# Side-chain swaps in a minibinder against MxaH

The target was the MxaH protein from Hyphomicrobium.

Target sequence: MLATLAVSTGCGDEAADDASSTSSTVVETGPSPHRLEWLKQTDAIAPEQWLASREAGRDLDLYDPSVGAMRRALDVAAARFRDQPRMIANRAVQLEEMLNEKNIDERAPAIIATLSEIPGQTRYVESFAALTQQYYNLRMEGLDRAQAVDALKRQNDPNQ

Starting binder sequence: MKKKIDLEKYAQAYFDFVLNALKAQGKEVSREEARKLYNKLVKRFLEELGDEVEEPKEMLDFLVMAFPGLTREELNKLYDEFDKKVEEAEK

Folding the sequences together gives this model.
């Protein structure tokens, strides 16, 4: 039987709640990779690994099929937008959190896939961050996911 | 090709973007409060990407998420104003 990845106390990573006894610095273990709130340039975990691990609720290795699927989705997004994969991943998680604060439950992988379906403008390579902001604005106006996506597609349609 | 972003050279342009974005949101914040927000955003940007980007406006693509509710037209205007300030700073 495979042990679960959450062998340490999950988000409570303060198992030694009296941390002042060893040092004022919290000498980290650091949060488990799947619990990172966002990726820094210095983090070793790949963006696809991070996102897939977040969805699984545990740390996945690079060979997990869901990590491979996430890598392909990020490659599509990186080709569509002028942002690096790490920026796309961070912005998608940020949008997920913003939507969750408004009781809208959308996950970062679905956000990436959905927004990547929206065609780019003919003469302008759009940033992923800019499109996520426009999607958020439409959702806050009361449009549902399909309506917001359709509105963005109409705005970007080179044939109209 | 990556190049090191020169935050000092473009500092005024980036800060003006933050001020103008807050105004476009209809917020009235003091210059001191805007500076605190700016410094926090710059710190996170550097942690996400380091200081290596291809163009100064790539930092703006990061900053946009801090200012929800701006229309595409408002954002384009802010980007245009930023481009003018970058051109002035490069002279």
């Amino acid at each position: 039987m495979l042990a679960t990845l959450a062998v340490s106390t999950g988000c409570g990573d303060e198992a030694a709640d009296d941390a002042s006894s060893t040092s004022s610095t919290v000498v980290e273990t650091g949060p488990s990779p799947h619990r990172l709130e966002w990726l820094k340039q210095t983090d070793a975990i790949a963006p696809e690994q991070w996102l897939a691990s977040r969805e699984a609720g545990r740390d996945l290795d690079l060979y997990d099929p869901s990590v491979g699927a996430m890598r392909r989705a990020l490659d599509v997004a990186a080709a569509r937008f002028r942002d690096q994969p790490r920026m796309i991943a961070n912005r998608a998680v940020q949008l997920e959190e913003m939507l969750n604060e408004k009781n809208i439950d959308e996950r970062a992988p679905a956000i990436i896939a959905t927004l990547s379906e929206i065609p780019g403008q003919t003469r302008y390579v759009e940033s992923f961050a800019a499109l996520t902001q426009q999607y958020y604005n439409l959702r806050m106006e009361g449009l549902d996911r399909a309506q917001a996506v359709d509105a963005l597609k109409r705005q970007n349609d080179p044939n109209q | 090709m990556k190049k090191k972003i020169d935050l000092e050279k473009y500092a005024q342009a980036y800060f003006d973007f933050v001020l103008n974005a807050l105004k476009a949101q209809g917020k009235e914040v003091s210059r001191e409060e805007a500076r605190k927000l700016y410094n926090k955003l710059v710190k996170r940007f550097l942690e996400e990407l380091g200081d290596e980007v291809e163009e100064p406006k790539e930092m703006l693509d990061f900053l946009v998420m801090a200012f929800p509710g701006l229309t595409r037209e408002e954002l384009n205007k802010l980007y245009d104003e930023f481009d003018k300030k970058v051109e002035e700073a490069e002279k």

All structures and binding changes described here came from a computational assessment of predicted interfaces, and none was measured.

## Helices 2 and 3 against the target's helical surface

Leu49Glu, at the end of binder helix 2, gave a predicted gain. Both side chains rested against target Met87, while the binder shifted and its Val64 lost a backbone hydrogen bond to target Gln133. These contacts did not explain the gain, although an acid may suit a site so near target Arg86. This design became the template, the running best on which further swaps were made.

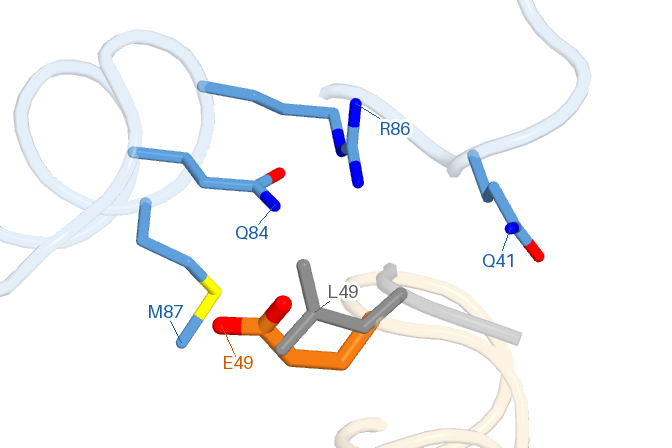
Leu49Glu near target Gln41, Arg86 and Met87, with the old side chain gray, the new one orange and target residues blue. The close-ups each come from a single predicted structure, whose polar contacts are dashed; only those that persist from model to model count as bonds in the text.

With Met65Phe in helix 3, predicted binding was essentially unchanged. Methionine lay against target Gln94, Leu95, Ala129 and Thr132. The ring kept Gln94 and Leu95 but exchanged the others for target Arg91 and Met98, apparently an even trade within one patch. The template retained Met65.

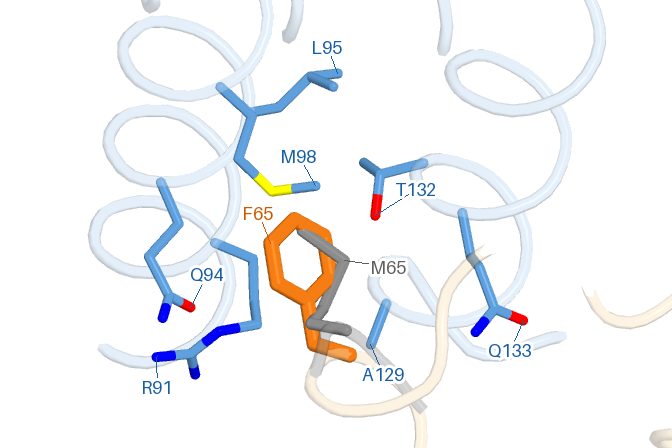
Met65Phe among target Arg91, Gln94, Leu95, Met98, Ala129 and Thr132.

Phe62Trp/Leu75Phe produced a large predicted loss. In the template, Phe62 in helix 3 leaned on target Met87 and Arg91, and Leu75 in helix 4 only grazed target Gln133 and Gln134. The variant could not be placed reliably on the target. Both swaps added bulk, so crowding was a plausible cause, but neither could be singled out.

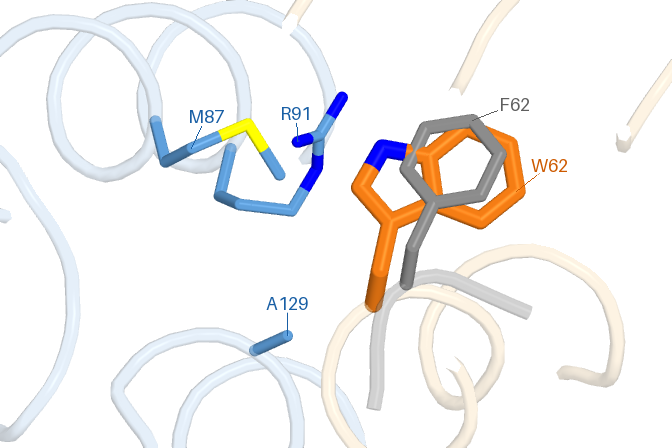
Phe62Trp overlaid on the template's pose, beside target Met87, Arg91 and Ala129.

Arg44Ile/Gly50Asn was predicted to impair binding severely. Binder Arg44, in helix 2, had lain against target Trp38, while Gly50 in the following loop had brushed target Gln41. No dependable arrangement emerged for the variant. Short, branched isoleucine may have failed to reach the tryptophan, or the loop may have needed glycine's flexibility.

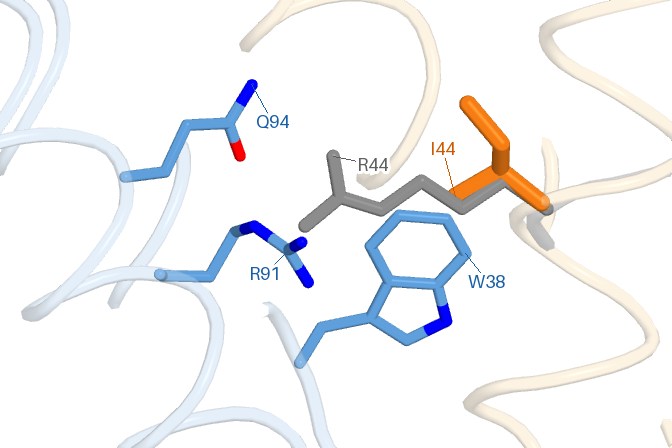
Arg44Ile superimposed on the template's pose, with target Trp38, Arg91 and Gln94.

Arg44Lys alone made predicted binding much weaker. The position of the variant on the target was uncertain, leaving no new contacts to compare. Because lysine kept the positive charge, the result suggested a need for arginine's shape. Its flat guanidinium group can lie against an aromatic ring such as target Trp38, which may outweigh repulsion from nearby target Arg91.

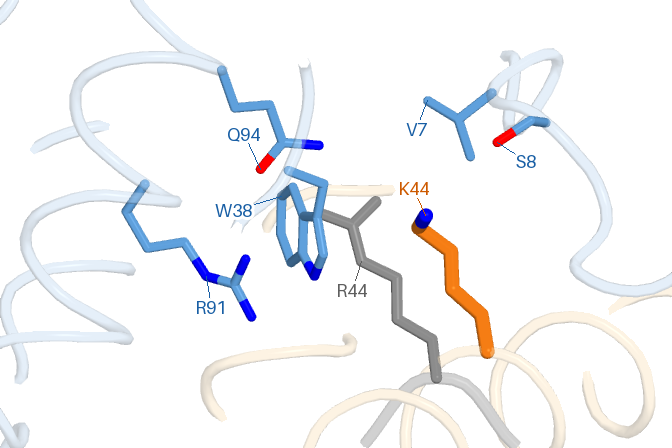
Arg44Lys with target Trp38, Arg91 and Gln94.

## Around target Arg86 and Arg91

Glu55Asp/Phe62Leu was predicted to improve binding. Binder position 55, in a loop, made no lasting target contact with either acid. Leu62 stayed against target Arg91 but gave up the ring's contact with Met87. Elsewhere, binder Met65 reached target Arg91, binder Arg72 met target Gln134, and binder Asn76 hydrogen-bonded to target Tyr124, while some other contacts lapsed. The smaller leucine may have let the helices settle differently, though the swaps were not tested apart. Both entered the template.

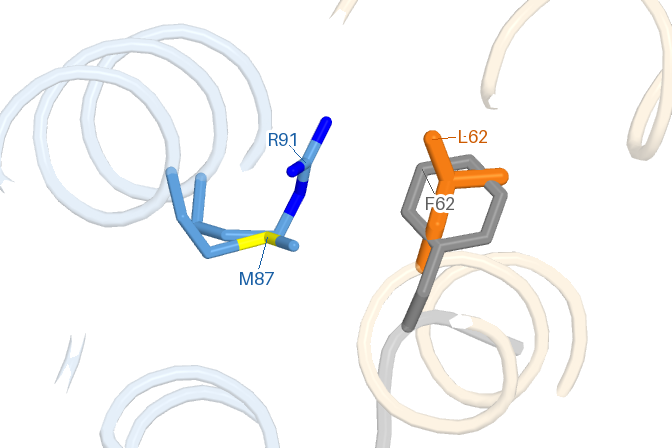
Phe62Leu beside target Met87 and Arg91.

On this template, Arg44Lys caused a large predicted loss. Arginine had touched target Trp38 and Gln94, whereas lysine found no consistent partner. The binder moved, and its Leu62, Val64 and Pro68 parted from target Arg91, Gln133 and Tyr136, respectively. The same outcome on two templates supported the inference that Arg44 helped seat the binder through more than charge.

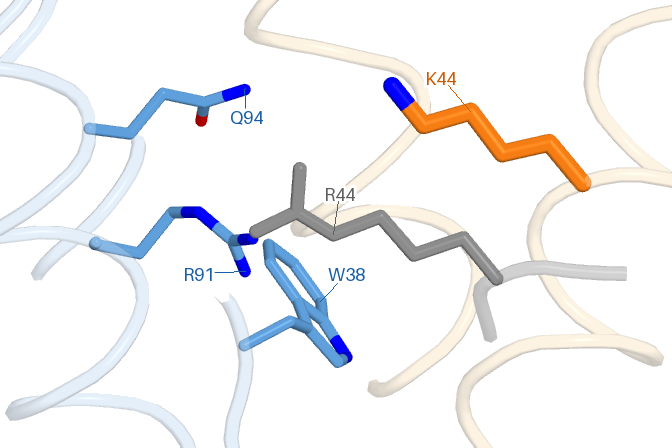
Arg44Lys near target Trp38, Arg91 and Gln94.

Predicted binding was far weaker with Gln25Ser/Glu49Thr. Neither residue at position 25, in binder helix 1, engaged the target steadily. In the template, Glu49 by now formed a salt bridge with target Arg86, and threonine kept only the contact with target Met87. Loss of the charge pair was the likelier cause, although an effect of Ser25 on the binder's fold could not be excluded.

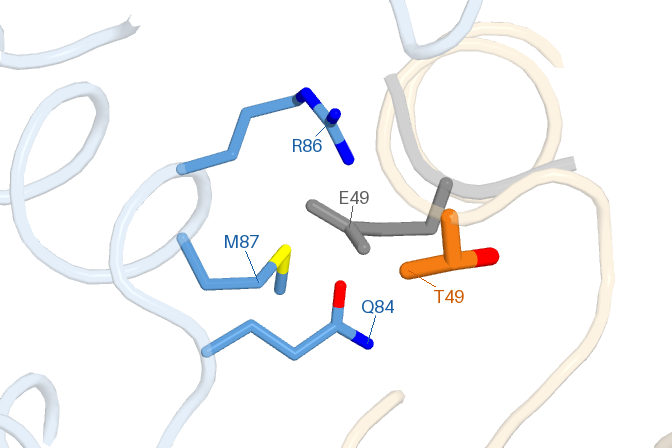
Glu49Thr with target Gln84, Arg86 and Met87.

Glu49Gln/Arg72Tyr led to a predicted loss. Glutamine preserved glutamate's size and its contact with target Met87, but not the salt bridge to Arg86. In binder helix 4, Arg72 had paired with target Glu126, touched Gln134 and hydrogen-bonded to Gln155 and Asn156. Tyrosine instead bonded to target Gln121 and rested on Gln155. Each swap removed a salt bridge, so either or both could have been responsible.

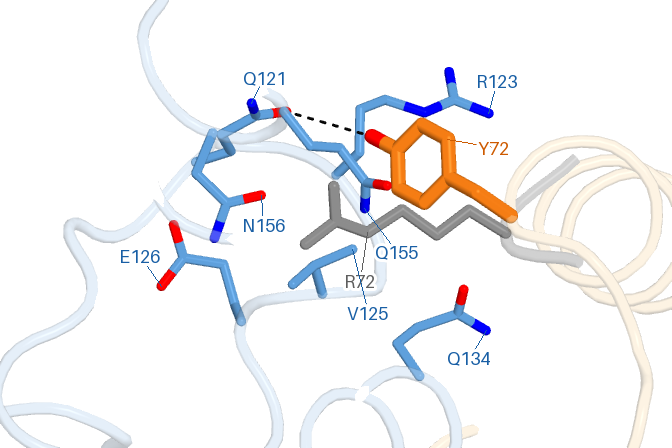
Arg72Tyr among target Gln121, Glu126, Gln134, Gln155 and Asn156.

For Glu48Arg/Gly50His, the predicted loss was large. Glu48, in binder helix 2, had formed a salt bridge with target Arg91, a hydrogen bond with Asn90 and backbone-mediated bonds with Gln41 and Arg86. Arginine retained only a contact with target Trp38. Binder His50 bonded to target Lys40, where glycine had merely skimmed Gln41, and the binder changed position. Placing a positive charge near the target's arginines probably disrupted this network, though His50 may have contributed.

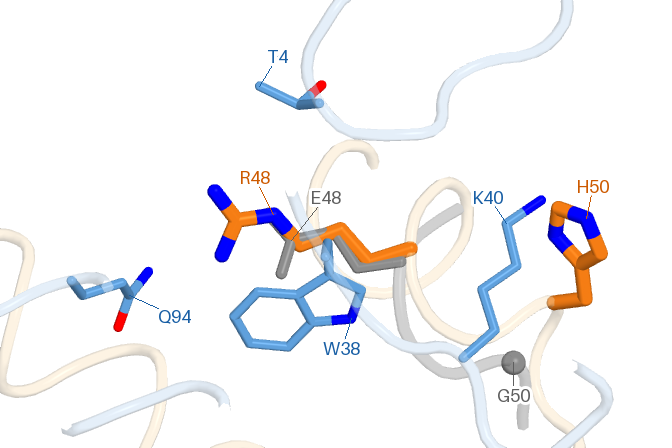
Glu48Arg/Gly50His near target Trp38, Lys40 and Gln94, with the earlier binder overlaid on the new pose.

## The N-terminal loop and helix 3

Asp6Pro, in a loop near the binder's N terminus, made predicted binding stronger. Neither residue had a steady partner on the target. Farther away, binder Glu47 gained a hydrogen bond to target Trp38 and binder Arg72 a backbone bond to target Gln134, while binder Leu62, Val64 and Asn76 lost contacts. Proline may have stiffened the loop, but the contacts offered no direct explanation. The swap was carried forward.

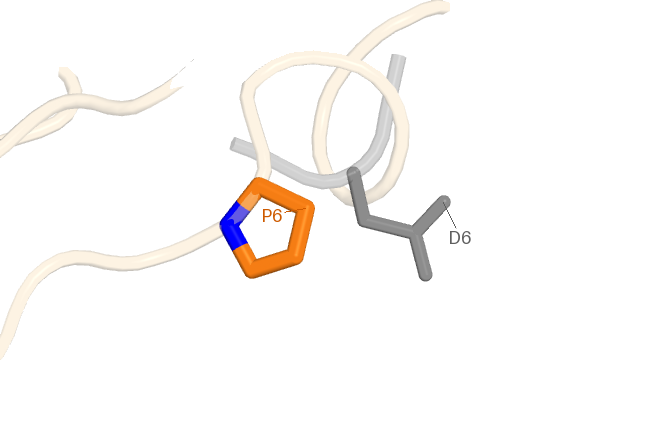
Asp6Pro, with no target residue close enough to draw.

Met65Phe, applied to the updated template, was predicted to impair binding. Methionine touched target Arg91, Gln94, Ala129 and Gln133. The ring dropped Gln133 and added Leu95, Met98 and Thr132. Meanwhile binder Arg44 lost target Gln94, binder Glu47 its bond to target Trp38, and binder Val64 its contact with target Ala129. The rigid ring may have won its wider footprint at the expense of other positions, and it had helped neither template.

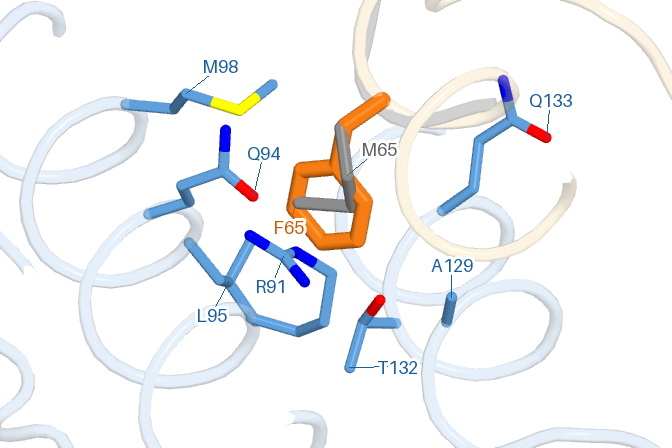
Met65Phe surrounded by target Arg91, Gln94, Leu95, Met98, Ala129, Thr132 and Gln133.

## The end of helix 2 and the face of helix 3

Leu46Asp/Gly50Ala sharply weakened predicted binding. Binder Leu46 and Gly50 had both been in glancing contact with target Gln41. Ala50 remained so, and Asp46 gained a backbone hydrogen bond to that residue, but binder Glu48 lost its own backbone bond there. A charge in place of leucine may have unsettled helix 2, or alanine may have restricted the turn after it.

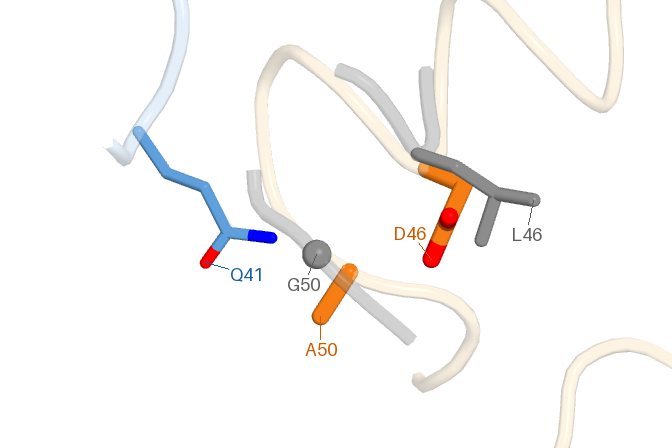
Leu46Asp/Gly50Ala beside target Gln41.

Leu62Ser gave a predicted loss. Leucine was only lightly in touch with target Arg91 and Gln94, and serine with Arg91 alone. However, binder Glu48 lost its hydrogen bond to target Asn90, and binder Asp61 left target Ala129. The effect was probably indirect, since small, polar serine supports a helix and its packing less well than leucine.

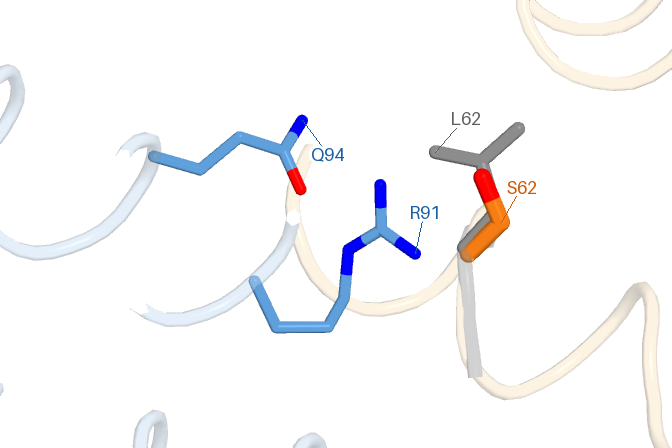
Leu62Ser near target Arg91 and Gln94.

Glu49Leu, which restored the starting residue, was predicted to impair binding greatly. The salt bridge to target Arg86 disappeared, and leucine made only marginal contact with target Gln41 and Met87. New packing by binder Leu62 and Met65 did not compensate. Together with the threonine and glutamine designs, this single swap pointed to negative charge as the useful feature at position 49.

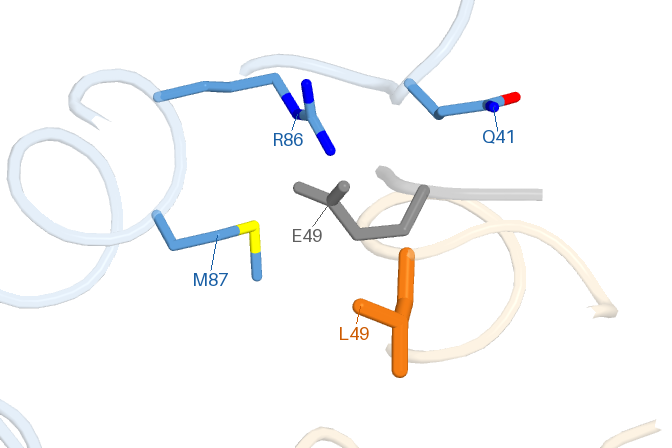
Glu49Leu with target Gln41, Arg86 and Met87.

With Glu48Gln, predicted binding was much weaker. The amide lost the salt bridge to target Arg91 and the bonds to Gln41, Arg86 and Asn90, and lay against Trp38 instead. The binder shifted, drawing its Arg44 away from target Trp38 and Gln94. Because glutamine nearly matches glutamate in size, the charge appeared to hold this region in place.

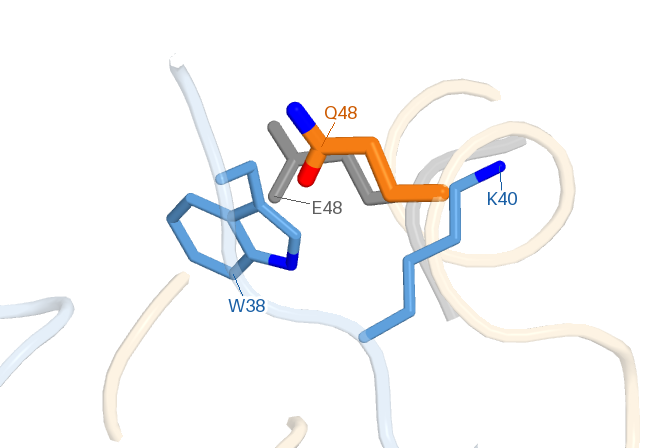
Glu48Gln near target Trp38 and Lys40, with the earlier binder superimposed on the new pose.

Ala66Gly, in binder helix 3, resulted in a predicted loss. Neither residue contacted the target consistently, so the interface did not account for the change. Glycine favors helices less than alanine does and may have loosened the segment carrying binder Val64 and Met65.

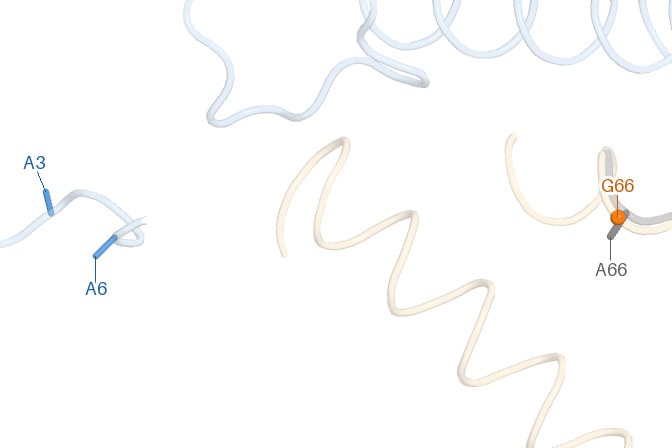
Ala66Gly with target Ala3 and Ala6.

## The interface as a whole

The best design was Asp6Pro/Leu49Glu/Glu55Asp/Phe62Leu. Its predicted binding was far stronger than that of the starting binder, and its interface was modelled with confidence.

Final binder sequence: MKKKIPLEKYAQAYFDFVLNALKAQGKEVSREEARKLYNKLVKRFLEEEGDEVEDPKEMLDLLVMAFPGLTREELNKLYDEFDKKVEEAEK

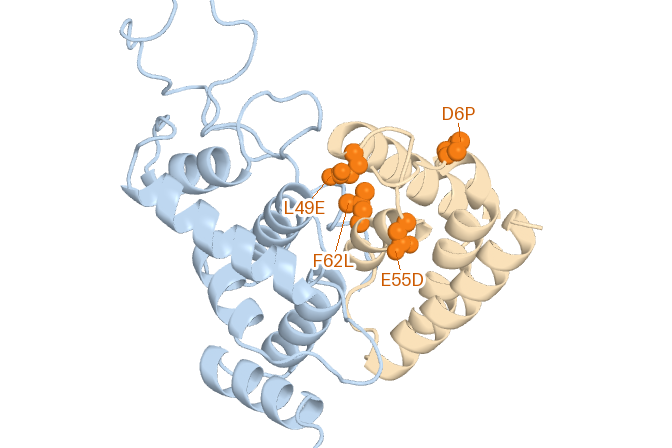
The final complex, with the target pale blue, the binder pale orange and the side chains that differ from the start as orange spheres.

The predictions favored glutamates at binder positions 48 and 49, facing target Arg91 and Arg86, and arginine at 44 against target Trp38. In helix 3 they favored moderately sized hydrophobic residues, with methionine at 65 between target Gln94 and Ala129 and leucine at 62. Binder Arg72 paired with target Glu126, although its contribution was never isolated. Binder Glu47, Gly69 and Leu70, which were never swapped, added backbone hydrogen bonds around target Gln41, Gln134 and Asn137. Away from the interface, proline was preferred to aspartate at binder position 6.

The predictions argued against removing either negative charge at 48 and 49, and against lysine at 44, serine at 62, phenylalanine at 65 or glycine at 66. Replacing Gly50, placing an acid at 46 and enlarging positions 62 and 75 also accompanied large predicted losses, but that evidence came only from paired swaps.